The starting design is a 77-residue minibinder directed at D-aminoacyl-tRNA deacylase from Bacillota.

Target: MKIIIQRVLSAECVVDGVTSGKIDRGLLVFVGVEEDDTDCDLLIAVKKIPEVRIFKDENGKISLSASDIGGSILLISNFTLCGSVKHGRRPDFISAAKAEKAKEYYDRLIDLISEKLPVQTGVFGASMKITAVNDGPVNIIIYTKEM

Starting design: GLSEDEIEDEILLLAAKIYEEMRKNRKPGTYTVKARDGSIFEFERSEKSAKADEKRLAKEAFAIAAEYILEEVRRQQ

In silico complex, binder last:
Amino acid sequence: MKIIIQRVLSAECVVDGVTSGKIDRGLLVFVGVEEDDTDCDLLIAVKKIPEVRIFKDENGKISLSASDIGGSILLISNFTLCGSVKHGRRPDFISAAKAEKAKEYYDRLIDLISEKLPVQTGVFGASMKITAVNDGPVNIIIYTKEM
Amino acid sequence: GLSEDEIEDEILLLAAKIYEEMRKNRKPGTYTVKARDGSIFEFERSEKSAKADEKRLAKEAFAIAAEYILEEVRRQQ
């Protein structure tokens, strides 16, 4: 499972002119579900996403998680994270899970992470317009299979 | 000894394997998983656990893993 985490002051997802999800300070998270992902990969993502320490404390030290600051998550399904240009300029998406599995894992991520912090969402399979105010920037890449 | 972050990572990795195993089989009884060091870990599932939803299973997997890992850390003191 491939994940990009962005520290944001705000983020919003719009589909056909309608907001699907909007957050203030927190995390904008993109998730690419792979065909060979298992419940192991899912649980690693559920634990790591809300607990990554990328927020500044009162002394300016990066030591706090989204949980520590009471932040929200905007969680976006993004299969193109599985894209590879290793074999030319046209990306291939061979490692990406099929839509049914990707949606199942996305829905389960939402449900399990929501036990820890507020989760706002995109719309699975939609064309999404996403705006964000990156804070830093601070961007973290997680590949659950490298754990 | 292990740092606090290293202990948390060991708990997570074991919990992920326990969770996967619990999701594969929805029956009470004795289950086994292979820990990162190759040791075999056994745990019991109640009938209540076997019927639990995935939110409850995730919490149980973390609780089981934490108990085991923290006990192993204490034994090495």

All structures and binding effects described here are predicted by computation, and none has been measured experimentally.

The binder docks through helices 1 and 3. On helix 1, Leu12, Ala16 and Tyr19 cover a largely nonpolar stretch of the target that includes Cys40, Leu43 and Ile44, while Asp9 and Arg23 form salt bridges with the target's Lys48 and Asp39, respectively. On helix 3, Glu54 pairs with the target's Arg108, Lys55 pairs with its Asp111 and Glu115, and Phe62 lies against its Leu43 and Lys47. Each variant is built from and compared with the reference, the best design up to that point.

The binder substitution D9L is predicted to impair binding severely. Asp9 forms a salt bridge with the target's Lys48, which leucine cannot do, and the variant has no reliable docked position. This suggests that the charge pair helps anchor helix 1.

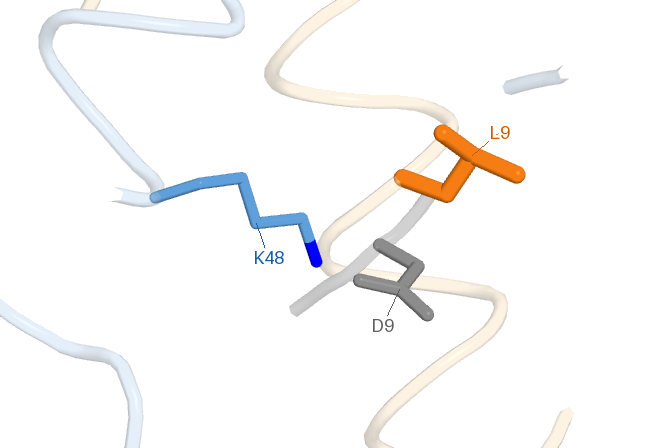
D9L beside the target's Lys48, with the old side chain in gray, the new one in orange and target residues in blue. Dashes in these pictures mark polar contacts in a single prediction; only those that persist from model to model count as bonds in the text.

Combining D9A, L12I and R23E also greatly impairs predicted binding. The salt bridges to the target's Lys48 and Asp39 become impossible, and a β-branched side chain replaces the leucine lying against its Ile44, Lys47 and Lys48. Docking becomes uncertain, and any of the substitutions could be responsible.

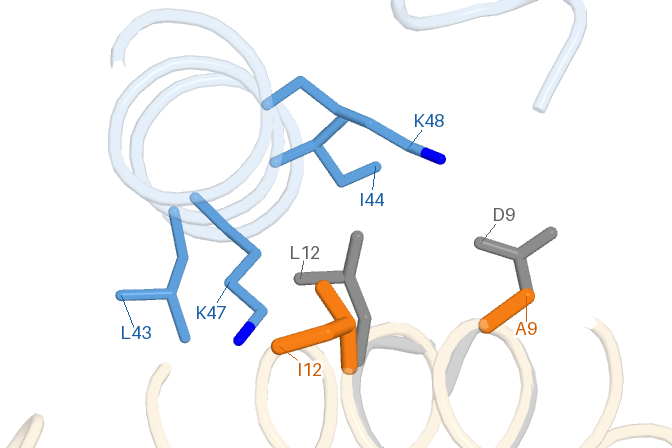
L12I and D9A, overlaid on the reference pose, with the target's Leu43, Ile44, Lys47 and Lys48.

K55R is predicted to improve binding markedly and becomes the reference. Lys55 bridges the target's Asp111 and Glu115 and touches Leu112. Arg55 keeps the Asp111 salt bridge, adds a hydrogen bond to that residue's backbone and rests against Glu115. The guanidinium group may help by engaging side chain and backbone together.

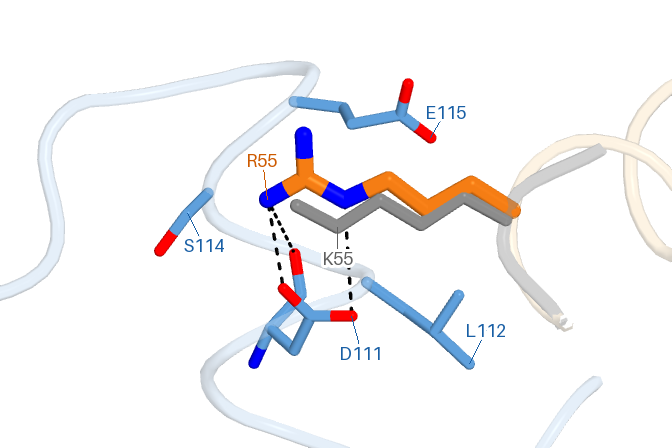
K55R with the target's Asp111, Leu112, Ser114 and Glu115.

With E20D, predicted binding is strongly impaired. Glu20 hydrogen-bonds to the target's Thr38 and lies against Asp39 and Cys40. Aspartate has the same charge but less reach, which may be insufficient in this setting, and the model no longer places the binder with confidence.

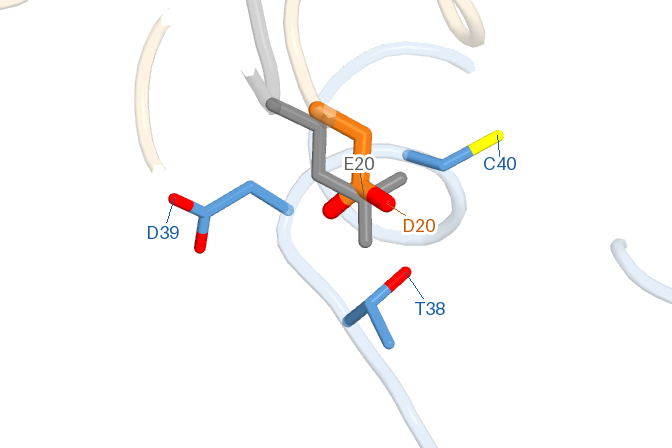
E20D near the target's Thr38, Asp39 and Cys40.

F62L is likewise predicted to impair binding substantially. The Phe62 ring covers the target's Leu43 and Lys47, whereas the smaller leucine makes no persistent contact. The lost nonpolar packing is a plausible cause in this background.

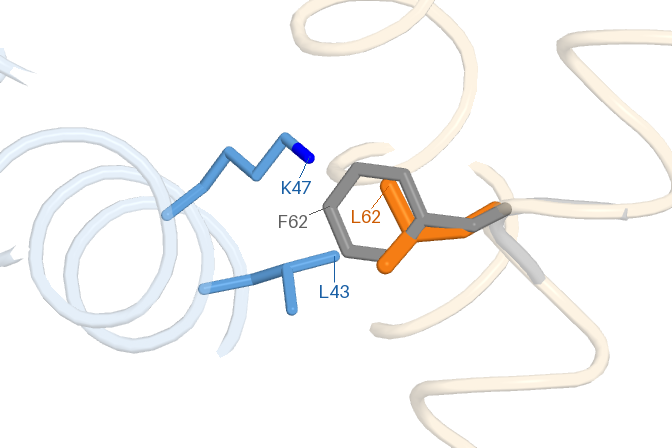
F62L opposite the target's Leu43 and Lys47.

For A16G, the prediction is a large impairment. The Ala16 methyl group sits against the target's Cys40 and Leu43. Glycine removes it and also favors helices less, and either effect could explain why no dependable complex emerges.

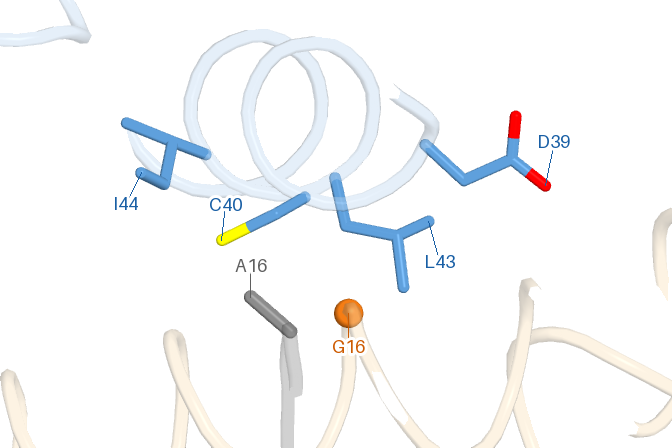
A16G with the target's Asp39, Cys40, Leu43 and Ile44.

Together, Y19F, E20D and R23M are predicted to improve binding, and all three enter the reference. Phe19 retains the tyrosine's packing on the target's Asp39 and Leu43. Asp20 hydrogen-bonds to the backbone of Asp39 in place of Glu20's bond to Thr38, despite the nearby like charge. Met23 still touches Asp39, giving up the salt bridge but removing a positive charge near the target's Arg108. The binder's Ala16 also reaches the target's Ile44. No single substitution can be credited, but the contrast with E20D alone suggests that aspartate here depends on its neighbors.

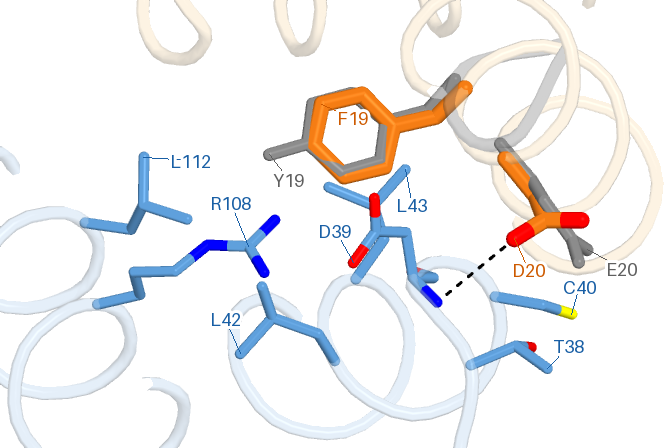
Y19F and E20D with target residues including Thr38, Asp39, Cys40, Leu43 and Arg108.

R55Q sharply impairs predicted binding. In the current reference, Arg55 forms salt bridges with the target's Asp111 and Glu115. Gln55 hydrogen-bonds to the Asp111 backbone and to Glu115 and touches Leu112, but it is neutral. Hydrogen bonds alone appear to be a poor replacement for positive charge at this acidic patch.

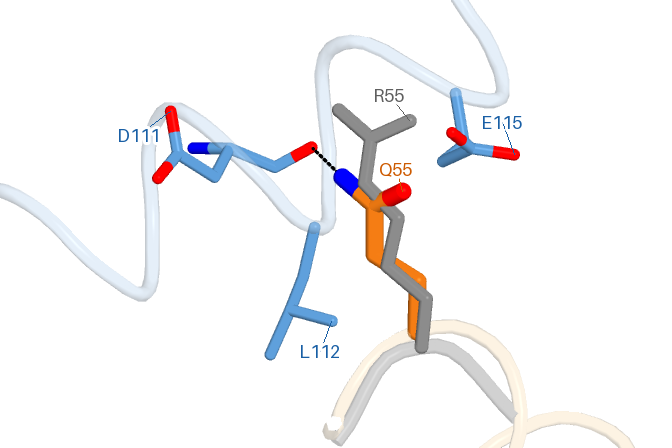
R55Q with the target's Asp111, Leu112 and Glu115.

F19E, too, is expected to impair binding heavily. Phe19 lies on the target's Asp39 and Leu43, and the variant lacks a trustworthy pose. A carboxylate probably suits neither neighbor, being repelled by one and poorly solvated against the other.

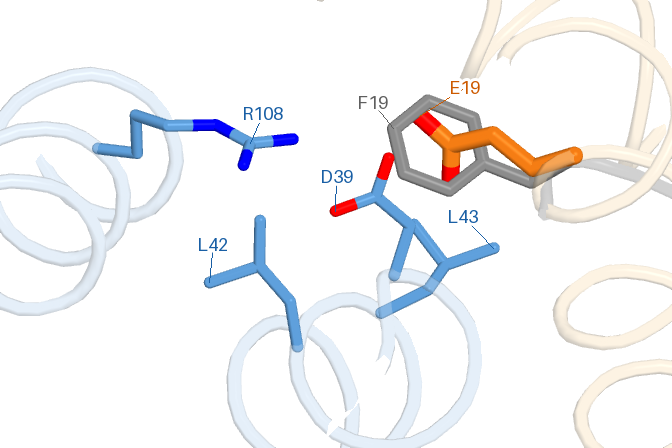
F19E, overlaid on the reference pose, with the target's Asp39, Leu42, Leu43 and Arg108.

E54Y is predicted to impair binding. Glu54 forms a salt bridge with the target's Arg108, although it also sits near the like-charged Asp111. Tyr54 keeps the packing on Arg108 and Leu112 and hydrogen-bonds to Asp111, while the binder's Arg55 packs more extensively. These gains apparently fail to offset the lost charge pair.

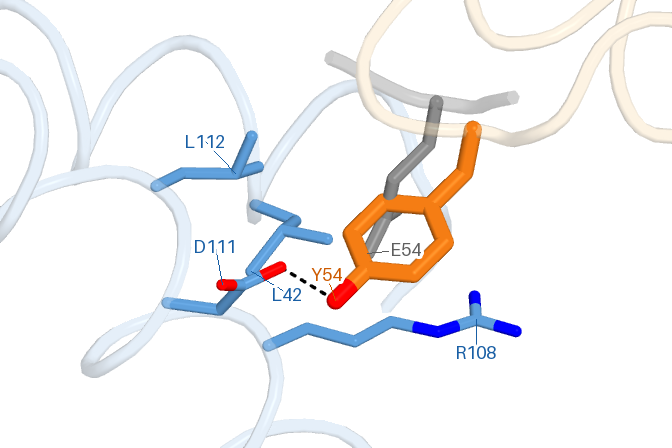
E54Y with the target's Leu42, Arg108, Asp111 and Leu112.

Predicted binding is severely impaired by D20R. Asp20 fits against the target's Asp39 and Cys40 and accepts a backbone hydrogen bond from Asp39. Arginine might seem a better match for an acidic neighbor, but it is bulky and its side chain cannot accept that bond, which may be why docking becomes unreliable.

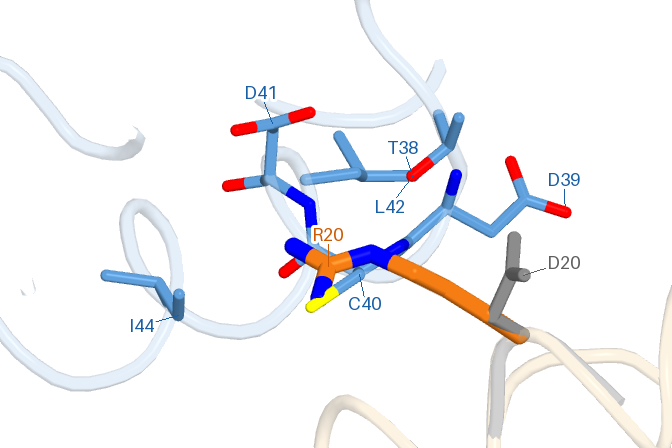
D20R, overlaid on the reference pose, with target residues including Thr38, Asp39, Cys40 and Asp41.

Tested again in the current background, F62L is predicted to improve binding and is carried forward. Phe62 touches the target's Leu43 and Lys47, and this time Leu62 holds on to Lys47. The binder's Leu12 picks up Leu43 as Ala16 releases it. The intervening substitutions at positions 19, 20 and 23 may permit this repacking, so the earlier result does not transfer.

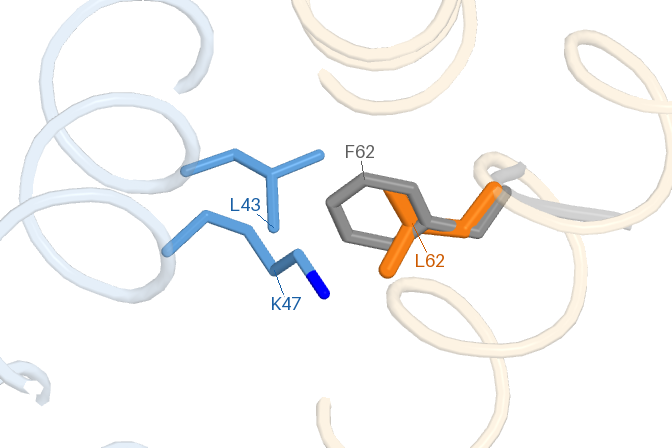
F62L beside the target's Leu43 and Lys47.

K59Y leaves predicted binding essentially unchanged and is not retained. Lys59 forms a salt bridge with the target's Glu115, whereas Tyr59 has no stable contact. The binder's Arg55 takes up a salt bridge with Glu115, which may compensate.

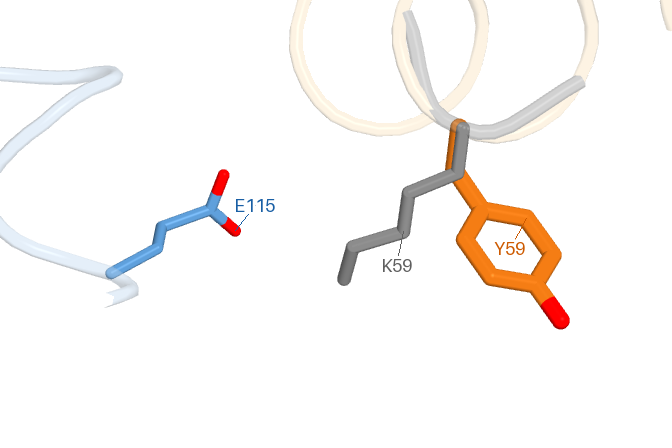
K59Y near the target's Glu115.

The reversion F19Y is predicted to impair binding greatly. Phe19 rests on the target's Asp39 and Leu43, but Tyr19 is found against Lys47 instead. Tyrosine occupied the original site in earlier references, so any difficulty with its hydroxyl group seems specific to the altered surroundings.

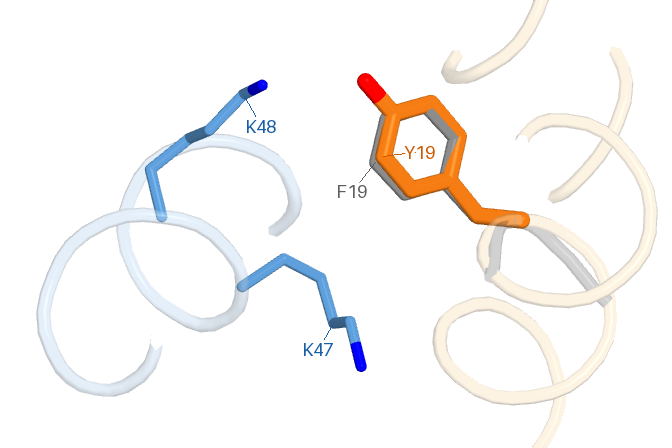
F19Y with the target's Lys47 and Lys48, the reference binder overlaid on the new pose.

The combination of L12F, A15S and K59R strongly impairs predicted binding and leaves the docking unresolved. Leu12 fits among the target's Leu43, Ile44, Lys47 and Lys48, Ala15 grazes Leu43, and Lys59 pairs with Glu115. Crowding by phenylalanine or added polarity from serine could be at fault, but the effects cannot be separated.

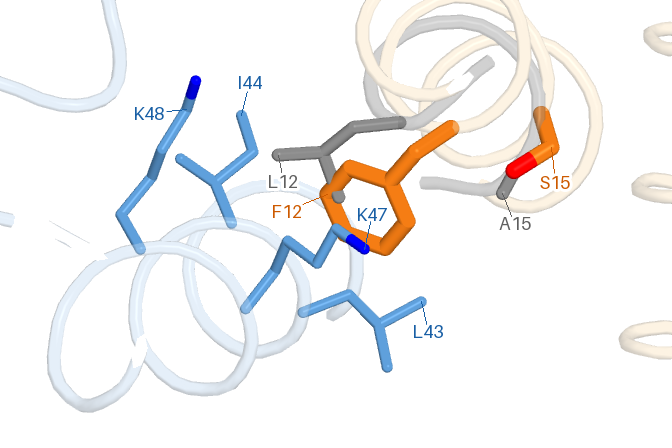
L12F and A15S with the target's Leu43, Ile44, Lys47 and Lys48.

A58G produces a large predicted impairment of binding. Ala58 only brushes the target's Leu43, and Gly58 makes marginal contact with Cys40 and Leu43 in a different pose. Such slight contacts do not explain the result, though glycine may destabilize helix 3.

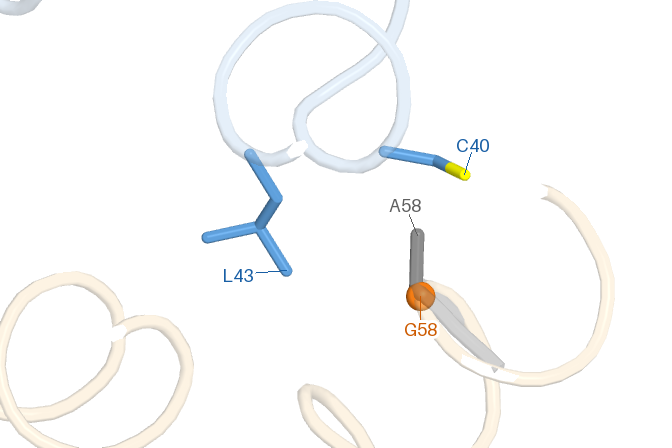
A58G with the target's Cys40 and Leu43, the reference binder overlaid on the new pose.

When D5W, D9Q and L12Q are combined, binding is predicted to be much impaired. Asp5 lies just within reach of the target's Arg53, Asp9 pairs with Lys48, and Leu12 covers the Leu43–Ile44 patch. The variant docks differently, with Trp5 on the target's Arg108, Gln9 on Leu112, and Gln12 against Leu42 and Leu112 while bonding to the Asp39 backbone. Losing both a charge pair and a nonpolar anchor plausibly displaces helix 1.

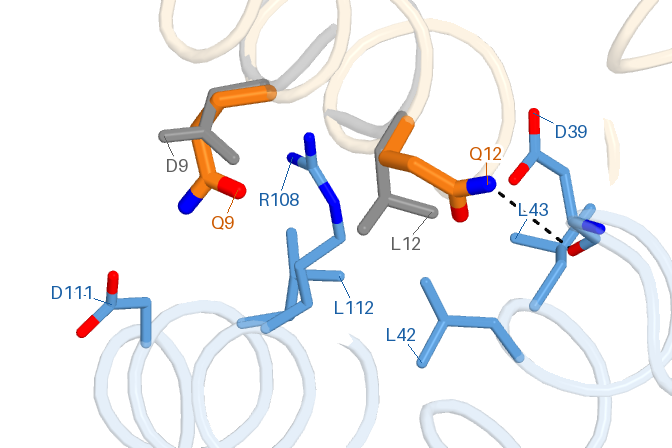
L12Q and D9Q with target residues including Asp39, Leu42, Arg108 and Leu112, the reference binder overlaid on the new pose.

On its own, L12N is predicted to impair binding severely. The leucine's contacts with the target's Leu43, Ile44, Lys47 and Lys48 disappear, and in a changed pose Asn12 hydrogen-bonds to Asp39 and touches Leu112. This single substitution suggests that nonpolar packing at position 12 holds the binder in register.

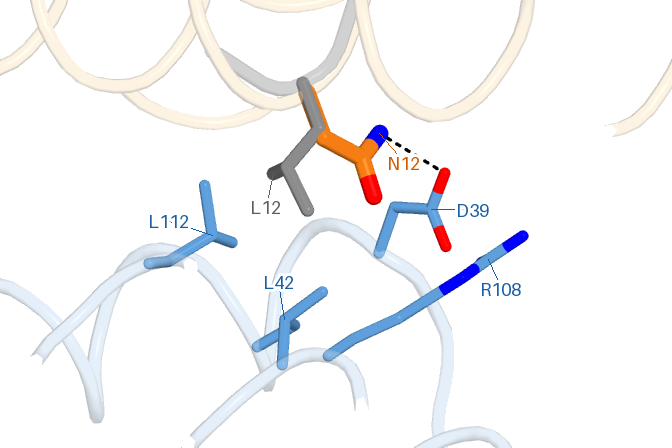
L12N with the target's Asp39, Leu42, Arg108 and Leu112, the reference binder overlaid on the new pose.

A16T, F19R and E54K jointly cause a major impairment of predicted binding, with no well-defined complex. Threonine adds bulk where Ala16 meets the target's Cys40 and Ile44, arginine puts charge where Phe19 covers Leu43, and lysine turns the attraction to Arg108 into likely repulsion. Their individual contributions are unknown.

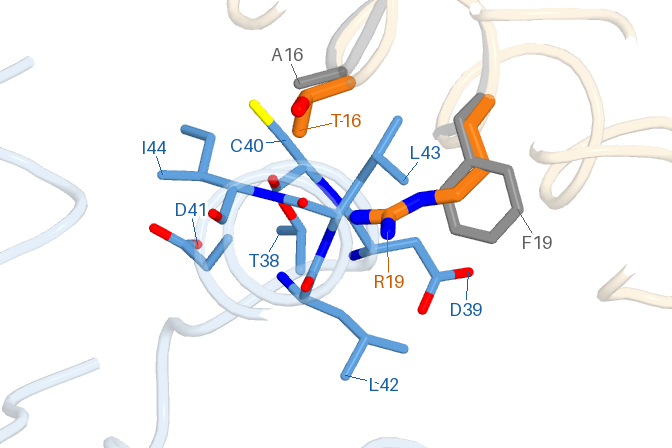
F19R and A16T, overlaid on the reference pose, with target residues including Asp39, Cys40, Leu43 and Ile44.

The best design overall carries Y19F, E20D, R23M, K55R and F62L. Its interface is modelled with confidence, and it is predicted to bind far better than the starting design.

Final design: GLSEDEIEDEILLLAAKIFDEMMKNRKPGTYTVKARDGSIFEFERSEKSAKADERRLAKEALAIAAEYILEEVRRQQ

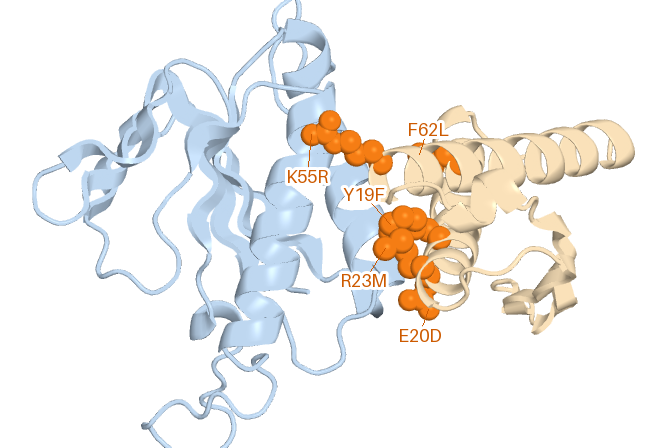
The final complex, with the target in pale blue, the binder in pale orange and side chains that differ from the start as orange spheres.

For this target, the predictions favor a nonpolar center flanked by matched charges. The center uses leucine at binder position 12, alanine at 16 and phenylalanine at 19 to cover the target's Cys40, Leu43 and Ile44. Around it, the favored residues are Asp9 opposite the target's Lys48, Glu54 opposite Arg108, and Arg55 opposite Asp111 and Glu115. Position 59 appears more tolerant. Asp20 is favored in the company of Phe19 and Met23, and Leu62 only once that group is present, so these choices are best treated as a set.

The predictions disfavor removing the charges at positions 9, 54 and 55, even where new hydrogen bonds form. They also argue against a polar residue at 12, an acid at 19, a return to tyrosine at 19 in the final setting, arginine at 20, and glycine at the helical positions 16 and 58.